# Minibinder mutants against a Tumebacillus GRAM domain-containing protein

The target is a GRAM domain-containing protein from Tumebacillus.

Target sequence: MEDVLTSAGEQTLWSGLANRTQNAFRAVSGTLYLTNRKLSFVVHPFDSNVWGQNWSAELHEIKAVDLHPIDLKDLFGGGLRKRLRVEMVDGSVELFVVNHLERVIALLRQQIC

Starting binder sequence: SFSAAELERALEMAIEILEKIGDRGQLERMYADVREFYRDTKREGDEEKAAVLERALDRLRELIARAQ

This is the structural model for those sequences.
């Protein structure tokens, strides 16, 4: 199964459990994978939420990654945790609760641009 | 950014919602998140927010104990 997520010449550099903010009232559980080509979130459908969706971005589609601070508007969506903020070149934003947030930010910054 | 008063109101509202739902798992998840925030807040020396978070932890602990 894990081999299906990786195309030829693509290597996973890091992976970890994550919660992706869906909206102010919900976050979905999954695994975040960083490869040499993309950042991918694979939802845990039977463990977290049948309505959760996978998400991915090629590294070149990511404009910046930052720490998103505690956000009282998202209390059920992960807002009581500092989150990984992924800003896309198209202006959209994704938020993930991850362990070792500062390390993940540093690693991602090495891989983008 | 937000004040300690804004934090207290937000937590009171959220905890009230979770109390009405009555789901132990959701209560435990909020407890874990508030605990991590409390630890960071203590480290940063924000005594007003830390007091708010400590009261929220106490309340969540009570609700978790009752949600068997």
């Amino acid at each position: 199964m894990e081999d299906v997520l990786t195309s030829a010449g693509e290597q996973t550099l890091w992976s970890g459990l994550a919660n992706r903010t869906q909206n102010a009232f919900r976050a979905v559980s999954g695994t975040l994978y960083l490869t040499n080509r993309k950042l991918s979130f694979v939802v845990h459908p039977f463990d977290s939420n049948v309505w959760g969706q996978n998400w991915s971005a090629e590294l070149h589609e990511i404009k910046a990654v930052d720490l998103h601070p505690i956000d009282l508007k998202d209390l059920f969506g992960g807002g009581l945790r500092k989150r990984l903020r992924v800003e896309m070149v198209d202006g959209s934003v994704e938020l993930f609760v991850v362990n070792h947030l500062e390390r993940v930010i540093a690693l991602l910054r090495q891989q983008i641009c | 950014s937000f004040s300690a008063a804004e934090l207290e109101r937000a937590l009171e509202m959220a905890i009230e919602i979770l109390e009405k739902i009555g789901d132990r798992g959701q209560l435990e998840r909020m407890y874990a998140d508030v605990r991590e925030f409390y630890r960071d807040t203590k480290r940063e020396g924000d005594e007003e927010k830390a007091a708010v978070l400590e009261r929220a932890l106490d309340r969540l602990r009570e609700l978790i104990a009752r949600a068997q």

All structures and binding outcomes below are computed predictions, not measurements.

## 1. R29Q and M30F

Both replacements lie in the binder's second helix, where Arg29 has no lasting target contact and Met30 rests against the target's Phe76 and Leu80. Carrying them, the binder is predicted to form a far weaker interaction than the starting design. The mutant has no reliable pose. A rigid ring may fit less easily than flexible methionine, but the effects are not separated.

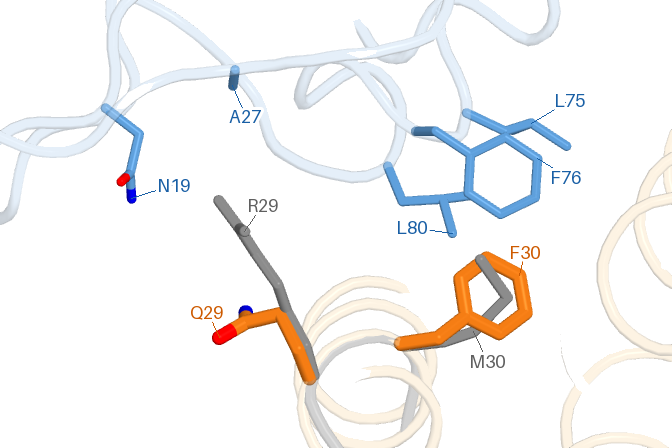
M30F and R29Q overlaid on the earlier pose near target Ala27, Phe76 and Leu80, with old side chains gray, new ones orange and target residues blue. Here and below, any dashes link polar atoms that lie close in one sampled model; a bond that most other predictions lack is treated as absent in the text.

## 2. E19D, Q26E and E47P

Binder Glu19, Gln26 and Glu47 sit in the first, second and third helices, respectively, and none steadily touches the target. With these replacements, the binder is expected to bind far less strongly. Its placement becomes uncertain, which the original contacts do not explain. Added negative charge or a helical proline could be responsible.

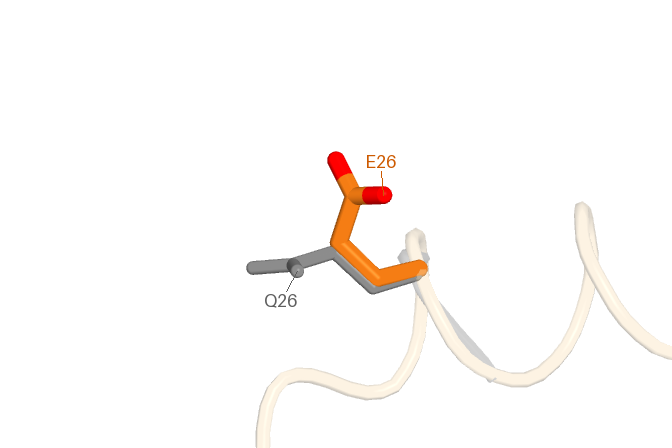
Q26E overlaid on the earlier pose, with no target residue close enough to draw.

## 3. Q26E and E36G

In the binder's second helix, Gln26 is free of the target and Glu36 only grazes target Arg81. The pair of replacements greatly weakens predicted binding, leaving no dependable pose. Q26E is shared with the previous mutant and is therefore a suspect, although it is not tested alone.

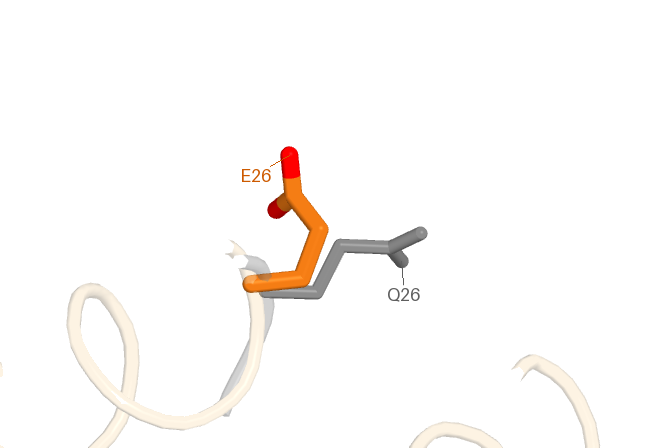
Q26E superimposed on the earlier pose, with no target residue in range.

## 4. R29K and D40Y

Binder Arg29 has no stable partner, while Asp40, further along the second helix, forms a salt bridge with target Lys82. The mutant's modelled interaction is weaker than the starting design's, and its position is unresolved. Lysine preserves the charge at 29, whereas tyrosine removes it at 40, so losing the attraction to Lys82 may matter.

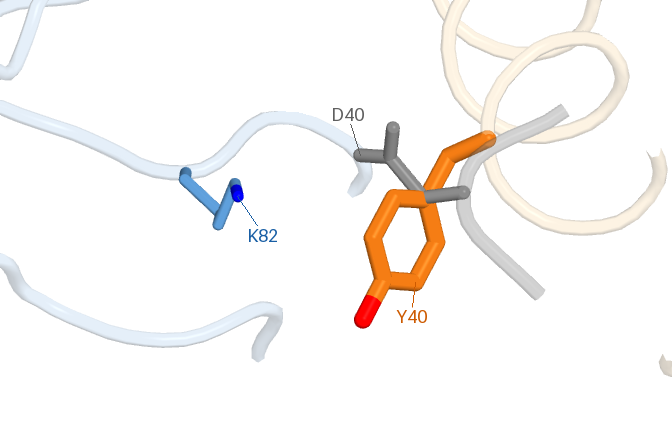
D40Y beside target Lys82.

## 5. F2Y and E44L

Phe2, in the binder's N-terminal loop, lies against target Ile70 and Leu72, and Glu44 in the second helix pairs with target Lys82. Edited at both sites, the binder is predicted to bind much less strongly. No trustworthy pose emerges. Either a hydroxyl beside nonpolar residues or the loss of a charge pair could contribute.

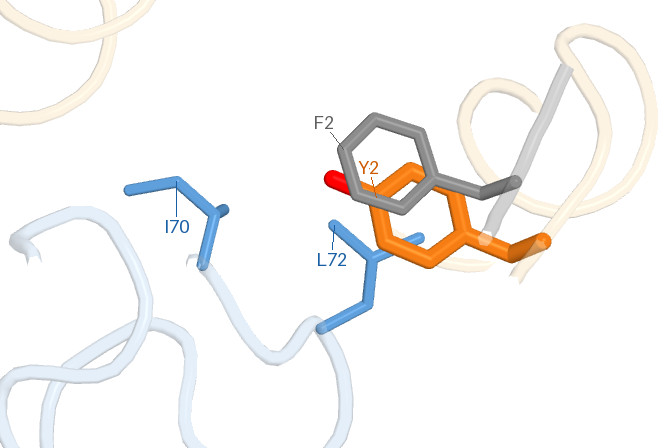
F2Y beside target Ile70 and Leu72.

## 6. S3T, I21Y and E36G

Binder Ser3 in the N-terminal loop and Ile21 in the first helix have no persistent target contacts, and Glu36 brushes target Arg81. These replacements strengthen predicted binding, and all are carried forward in the best design so far.

Thr3 and Tyr21 remain unengaged, and Gly36 stays marginal to Arg81. Binder Arg29 gains a hydrogen bond to target Ser29, while the salt bridges from binder Asp33 to target Arg81 and binder Asp40 to target Lys82 disappear. The contacts do not clearly explain the gain. E36G is evidently tolerable here, adding to the suspicion of Q26E.

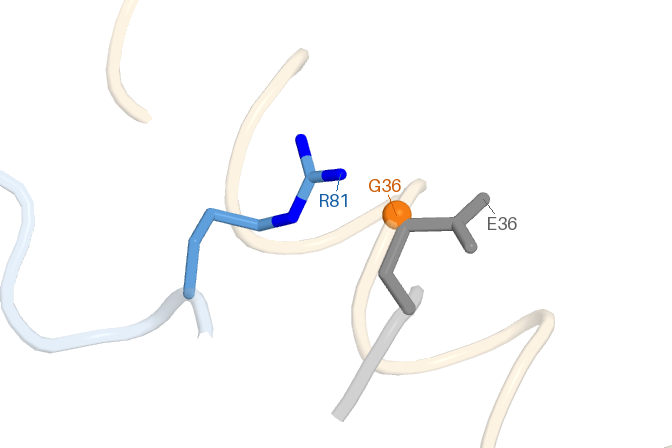
E36G beside target Arg81.

## 7. F2V, L18E and F37L

Binder Phe2 contacts target Ile70 and Leu72, Leu18 in the first helix meets target Phe76, and Phe37 in the second covers target Ile70 and Leu80. The mutant is predicted to interact far more weakly than the best design so far, and it cannot be placed reliably. Shrinking both rings and putting a charge beside Phe76 probably undermines the hydrophobic interface.

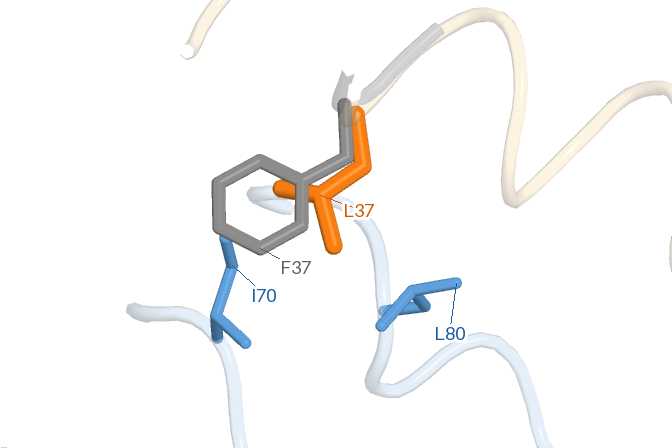
F37L overlaid on the earlier pose near target Ile70 and Leu80.

## 8. F2I and F37V

The binder's Phe2 and Phe37 share target Ile70 as a partner, also reaching Leu72 and Leu80, respectively. With these replacements, binding is expected to be much weaker. Ile2 retains Leu72, and Val37 touches target Leu80 and Arg81, but neither reaches Ile70. Hydrophobic character alone seems insufficient without the reach of the rings.

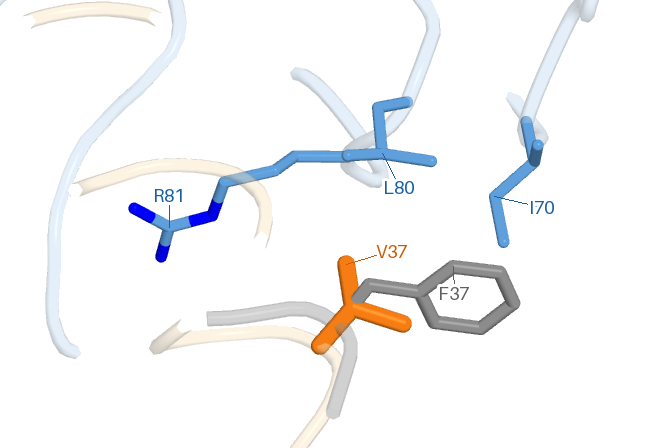
F37V with target Ile70, Leu80 and Arg81.

## 9. F2L and M30V

Binder Phe2 spans target Ile70 and Leu72, while Met30 spans target Phe76 and Leu80. The replacements weaken modelled binding. Leu2 keeps only Leu72, Val30 keeps only Phe76, and binder Asp33 also loses Leu80. The smaller side chains apparently leave the target's nonpolar surface less well covered.

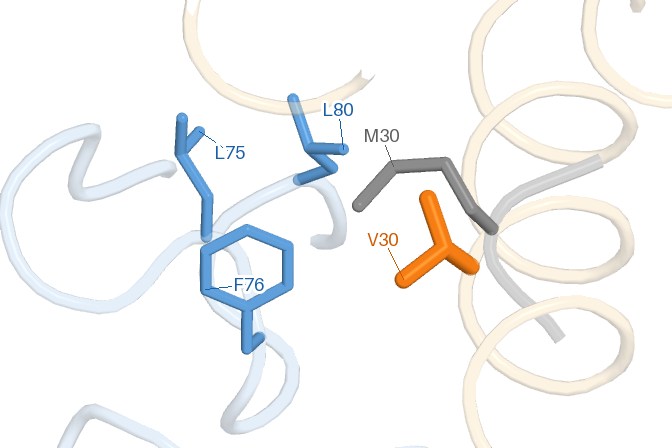
M30V with target Leu75, Phe76 and Leu80.

## 10. F2Y and D33M

Binder Phe2 adjoins target Ile70 and Leu72, and Asp33 in the second helix sits against target Leu80 and Arg81. This mutant's predicted interaction is far weaker than that of the best design so far. Tyr2 preserves the ring's contacts, but Met33 only skims target Leu75 and Leu80. Poorer packing at 33 is a plausible cause, although F2Y also appears in mutant 5 and cannot be cleared.

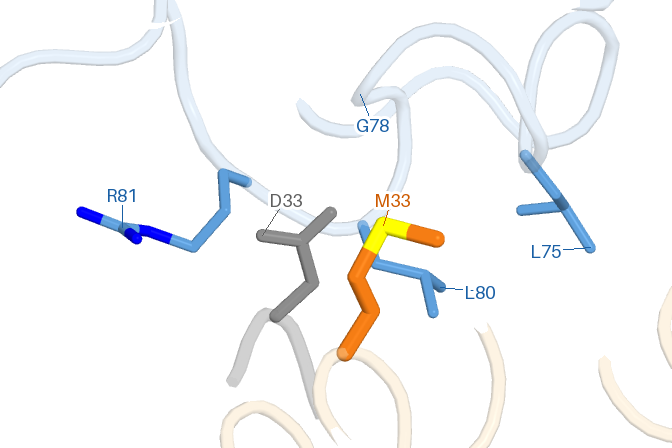
D33M with target Leu75, Gly78, Leu80 and Arg81.

## 11. A10M, L11I and A32T

In the binder's first helix, Ala10 touches target Leu72 and Leu11 touches target Leu80; Ala32 in the second helix grazes target Arg81. So edited, the binder is expected to bind less strongly. Met10 adds target Leu75, but Ile11 and Thr32 have no lasting contacts, and binder Asp33 slips off Leu80. Reduced coverage of Leu80 may outweigh the added contact.

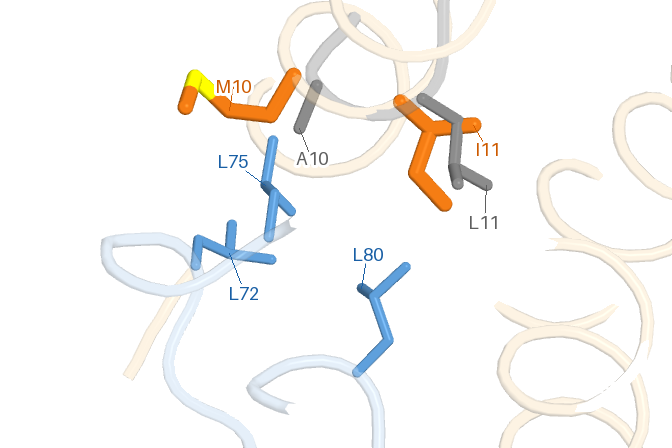
A10M and L11I with target Leu72, Leu75 and Leu80.

## 12. D33K and G36R

Binder Asp33 contacts target Leu80 and Arg81, with Gly36 one turn away at the fringe of Arg81. The replacements reduce predicted binding. Lys33 retains only Leu80, Arg36 lies against the like-charged Arg81, and binder Arg29 loses its hydrogen bond to target Ser29. Electrostatic repulsion is a likely contributor.

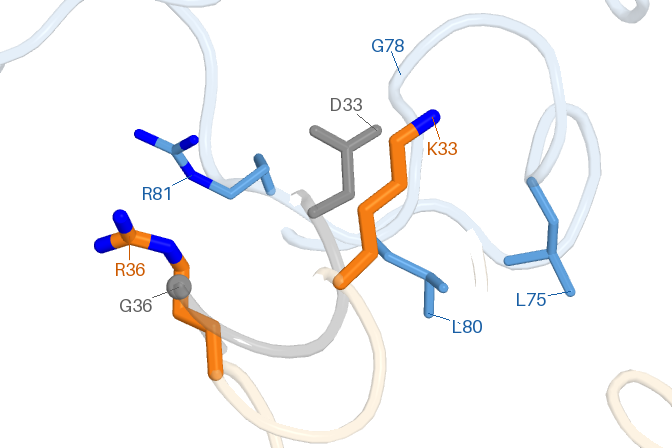
D33K and G36R with target Leu75, Gly78, Leu80 and Arg81.

## 13. L11F and L18I

On the binder's first helix, Leu11 meets target Leu80 and Leu18 meets target Phe76. The mutant forms a weaker modelled interaction than the best design so far. Phe11 contacts target Leu75 instead of Leu80, while Ile18 keeps Phe76. Binder Ile17 switches from Phe76 to target Phe25, and binder Asp33 regains its salt bridge with target Arg81. That bridge apparently does not offset the rearranged packing.

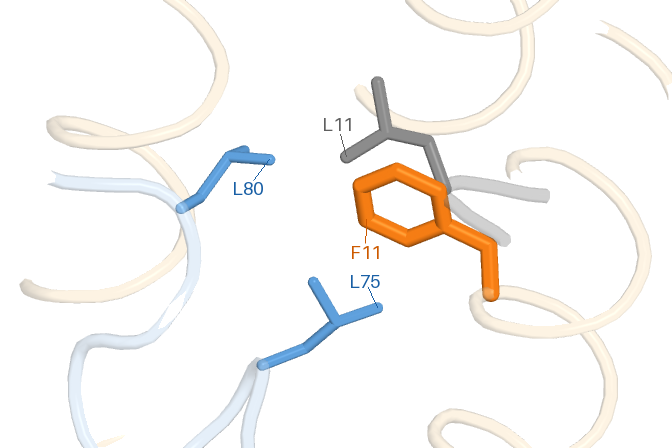
L11F with target Leu75 and Leu80.

## 14. V34A and D58P

Binder Val34 in the second helix makes slight contact with target Leu80, and Asp58 in the third has no steady partner. With these replacements, the binder is predicted to bind more strongly, and both join the best design so far.

Ala34 remains marginal to Leu80 and Pro58 is unengaged, but binder Arg29 now lies against target Ala27. A subtle shift in how the helices sit is possible, particularly as proline disrupts helical hydrogen bonding. Neither replacement can be credited individually.

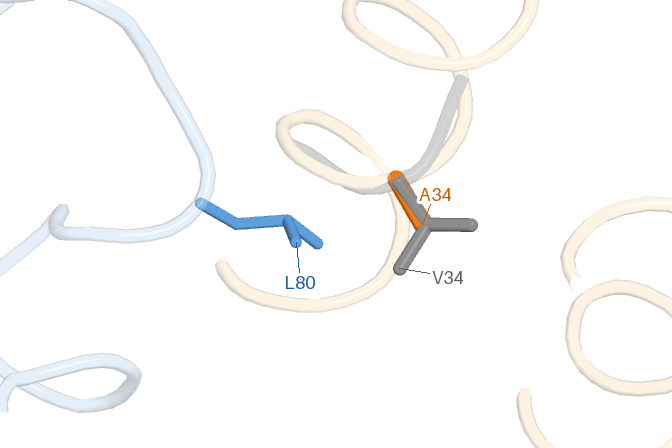
V34A beside target Leu80.

## 15. L7I, A14Q and I17K

Along the binder's first helix, Leu7 now lightly touches target Leu72 and Leu80, while Ala14 and Ile17 contact target Phe76. The replacements sharply weaken predicted binding. Ile7 settles against Leu72, Gln14 meets target Leu75 and Phe76, and Lys17 has no stable contact. Polar groups probably suit the surroundings of Phe76 poorly.

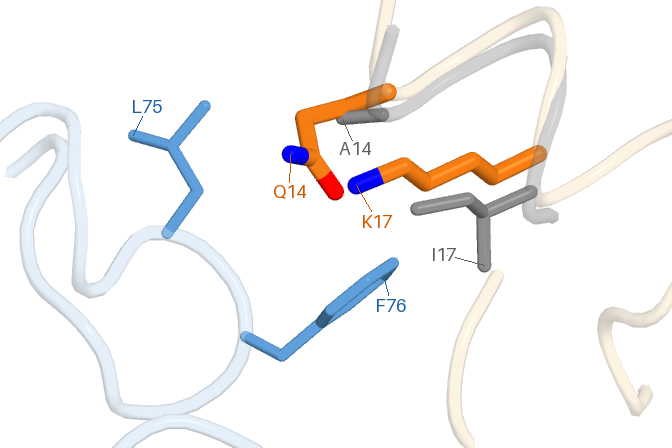
A14Q and I17K with target Leu75 and Phe76.

## 16. R29H and A34L

Binder Arg29 rests against target Ala27 and hydrogen bonds to its backbone, while Ala34 grazes target Leu80. The mutant is expected to interact far more weakly than the best design so far. His29 only brushes target Ser29, although binder Leu34 and Met30 both gain contact with Leu80. The lost hydrogen bond may be costly, or the larger leucine may displace the helices.

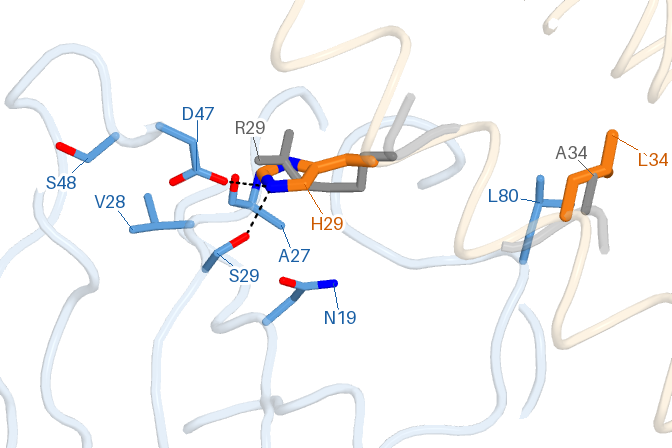
R29H and A34L near target Ala27, Ser29 and Leu80.

## 17. R29Q and D33Y

Binder Arg29 hydrogen bonds to the backbone of target Ala27, and Asp33 lies against target Leu80 and Arg81. Edited at both positions, the binder is predicted to bind more strongly, and this mutant becomes the best design so far.

Gln29 preserves the backbone hydrogen bond. Tyr33 keeps Leu80 and Arg81, extends to target Asn19, Gly78 and Val97, and hydrogen bonds to Asn19. A broad ring with a polar tip seems suited to this mixed surface in a way that methionine and lysine are not, although D33Y is not tested alone.

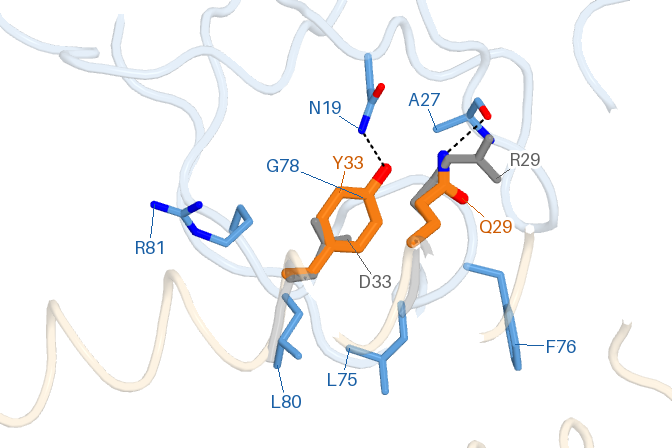
D33Y and R29Q near target Asn19, Ala27, Gly78, Leu80 and Arg81.

## 18. D40E and E62V

Binder Asp40 now forms a salt bridge with target Arg81, while Glu62 in the third helix has no regular target contact. The replacements leave predicted binding about the same and are not carried forward. Glu40 touches and pairs with target Lys82 instead, and Val62 stays unengaged. One charge pair appears to substitute for the other.

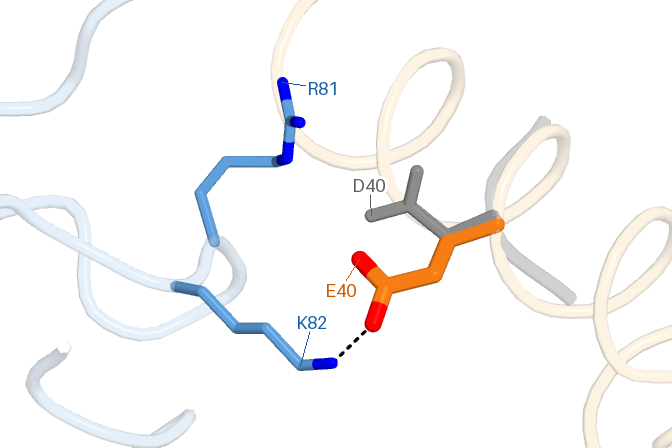
D40E with target Arg81 and Lys82.

## 19. D23T and M30F

Asp23, in the loop between the binder's first two helices, lacks a steady target partner, while Met30 now contacts target Leu75 and Phe76. The mutant's predicted interaction is weaker than that of the best design so far. Thr23 remains unengaged, and Phe30 keeps both partners and adds target Leu80, so contacts alone do not explain the decline. As in mutant 1, the ring may fit poorly, though the loop replacement could also matter.

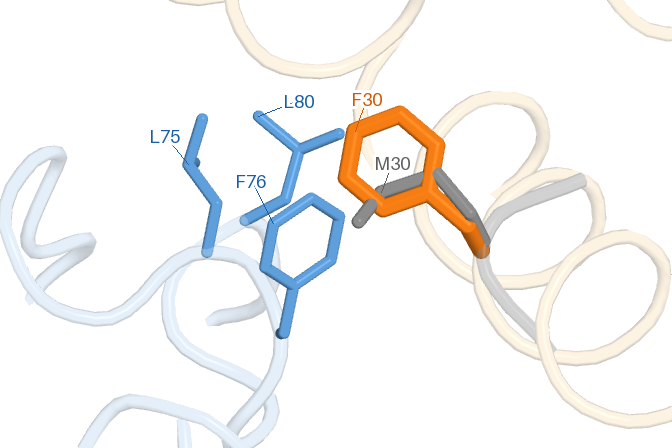
M30F with target Leu75, Phe76 and Leu80.

## Final design and target preferences

Mutant 17 is the best design overall, carrying S3T, I21Y, R29Q, D33Y, V34A, E36G and D58P. It is predicted to bind far more strongly than the starting design, with a confidently modelled interface.

Final binder sequence: SFTAAELERALEMAIEILEKYGDRGQLEQMYAYARGFYRDTKREGDEEKAAVLERALPRLRELIARAQ

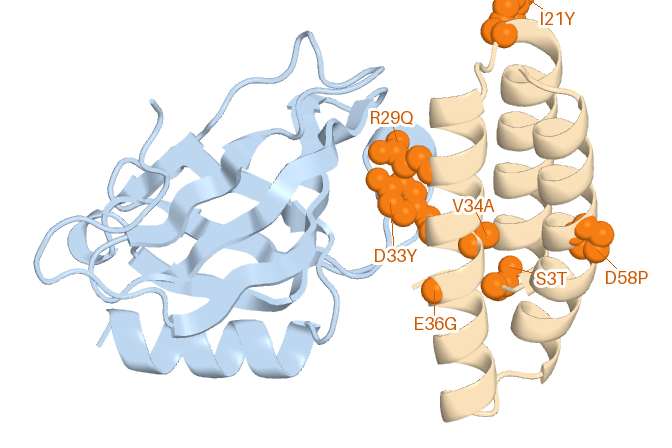
The final complex, with the target pale blue, the binder pale orange and side chains that differ from the start as orange spheres.

The predictions favor close nonpolar coverage of the target's Ile70, Leu72, Leu75, Phe76 and Leu80. On the binder, this means phenylalanines at 2 and 37 to reach Ile70, alanine at 10 against Leu72, Ala14, Ile17 and Leu18 around Phe76, and flexible methionine at 30. Beside this patch, they favor a hydrogen-bonding side chain at 29 for the backbone of target Ala27, and tyrosine at 33 spanning target Asn19, Leu80, Arg81 and Val97. Acidic residues at binder positions 40 and 44 complement target Arg81 and Lys82, with aspartate and glutamate apparently comparable at 40.

The predictions disfavor mutants that shrink the phenylalanines, put polar groups against Phe76 or bring positive charge near Arg81. Mutants with Q26E, or with replacements of binder Phe2, Leu11 or Met30, also consistently fare worse. Because every mutant combines replacements, these single-position preferences remain inferences.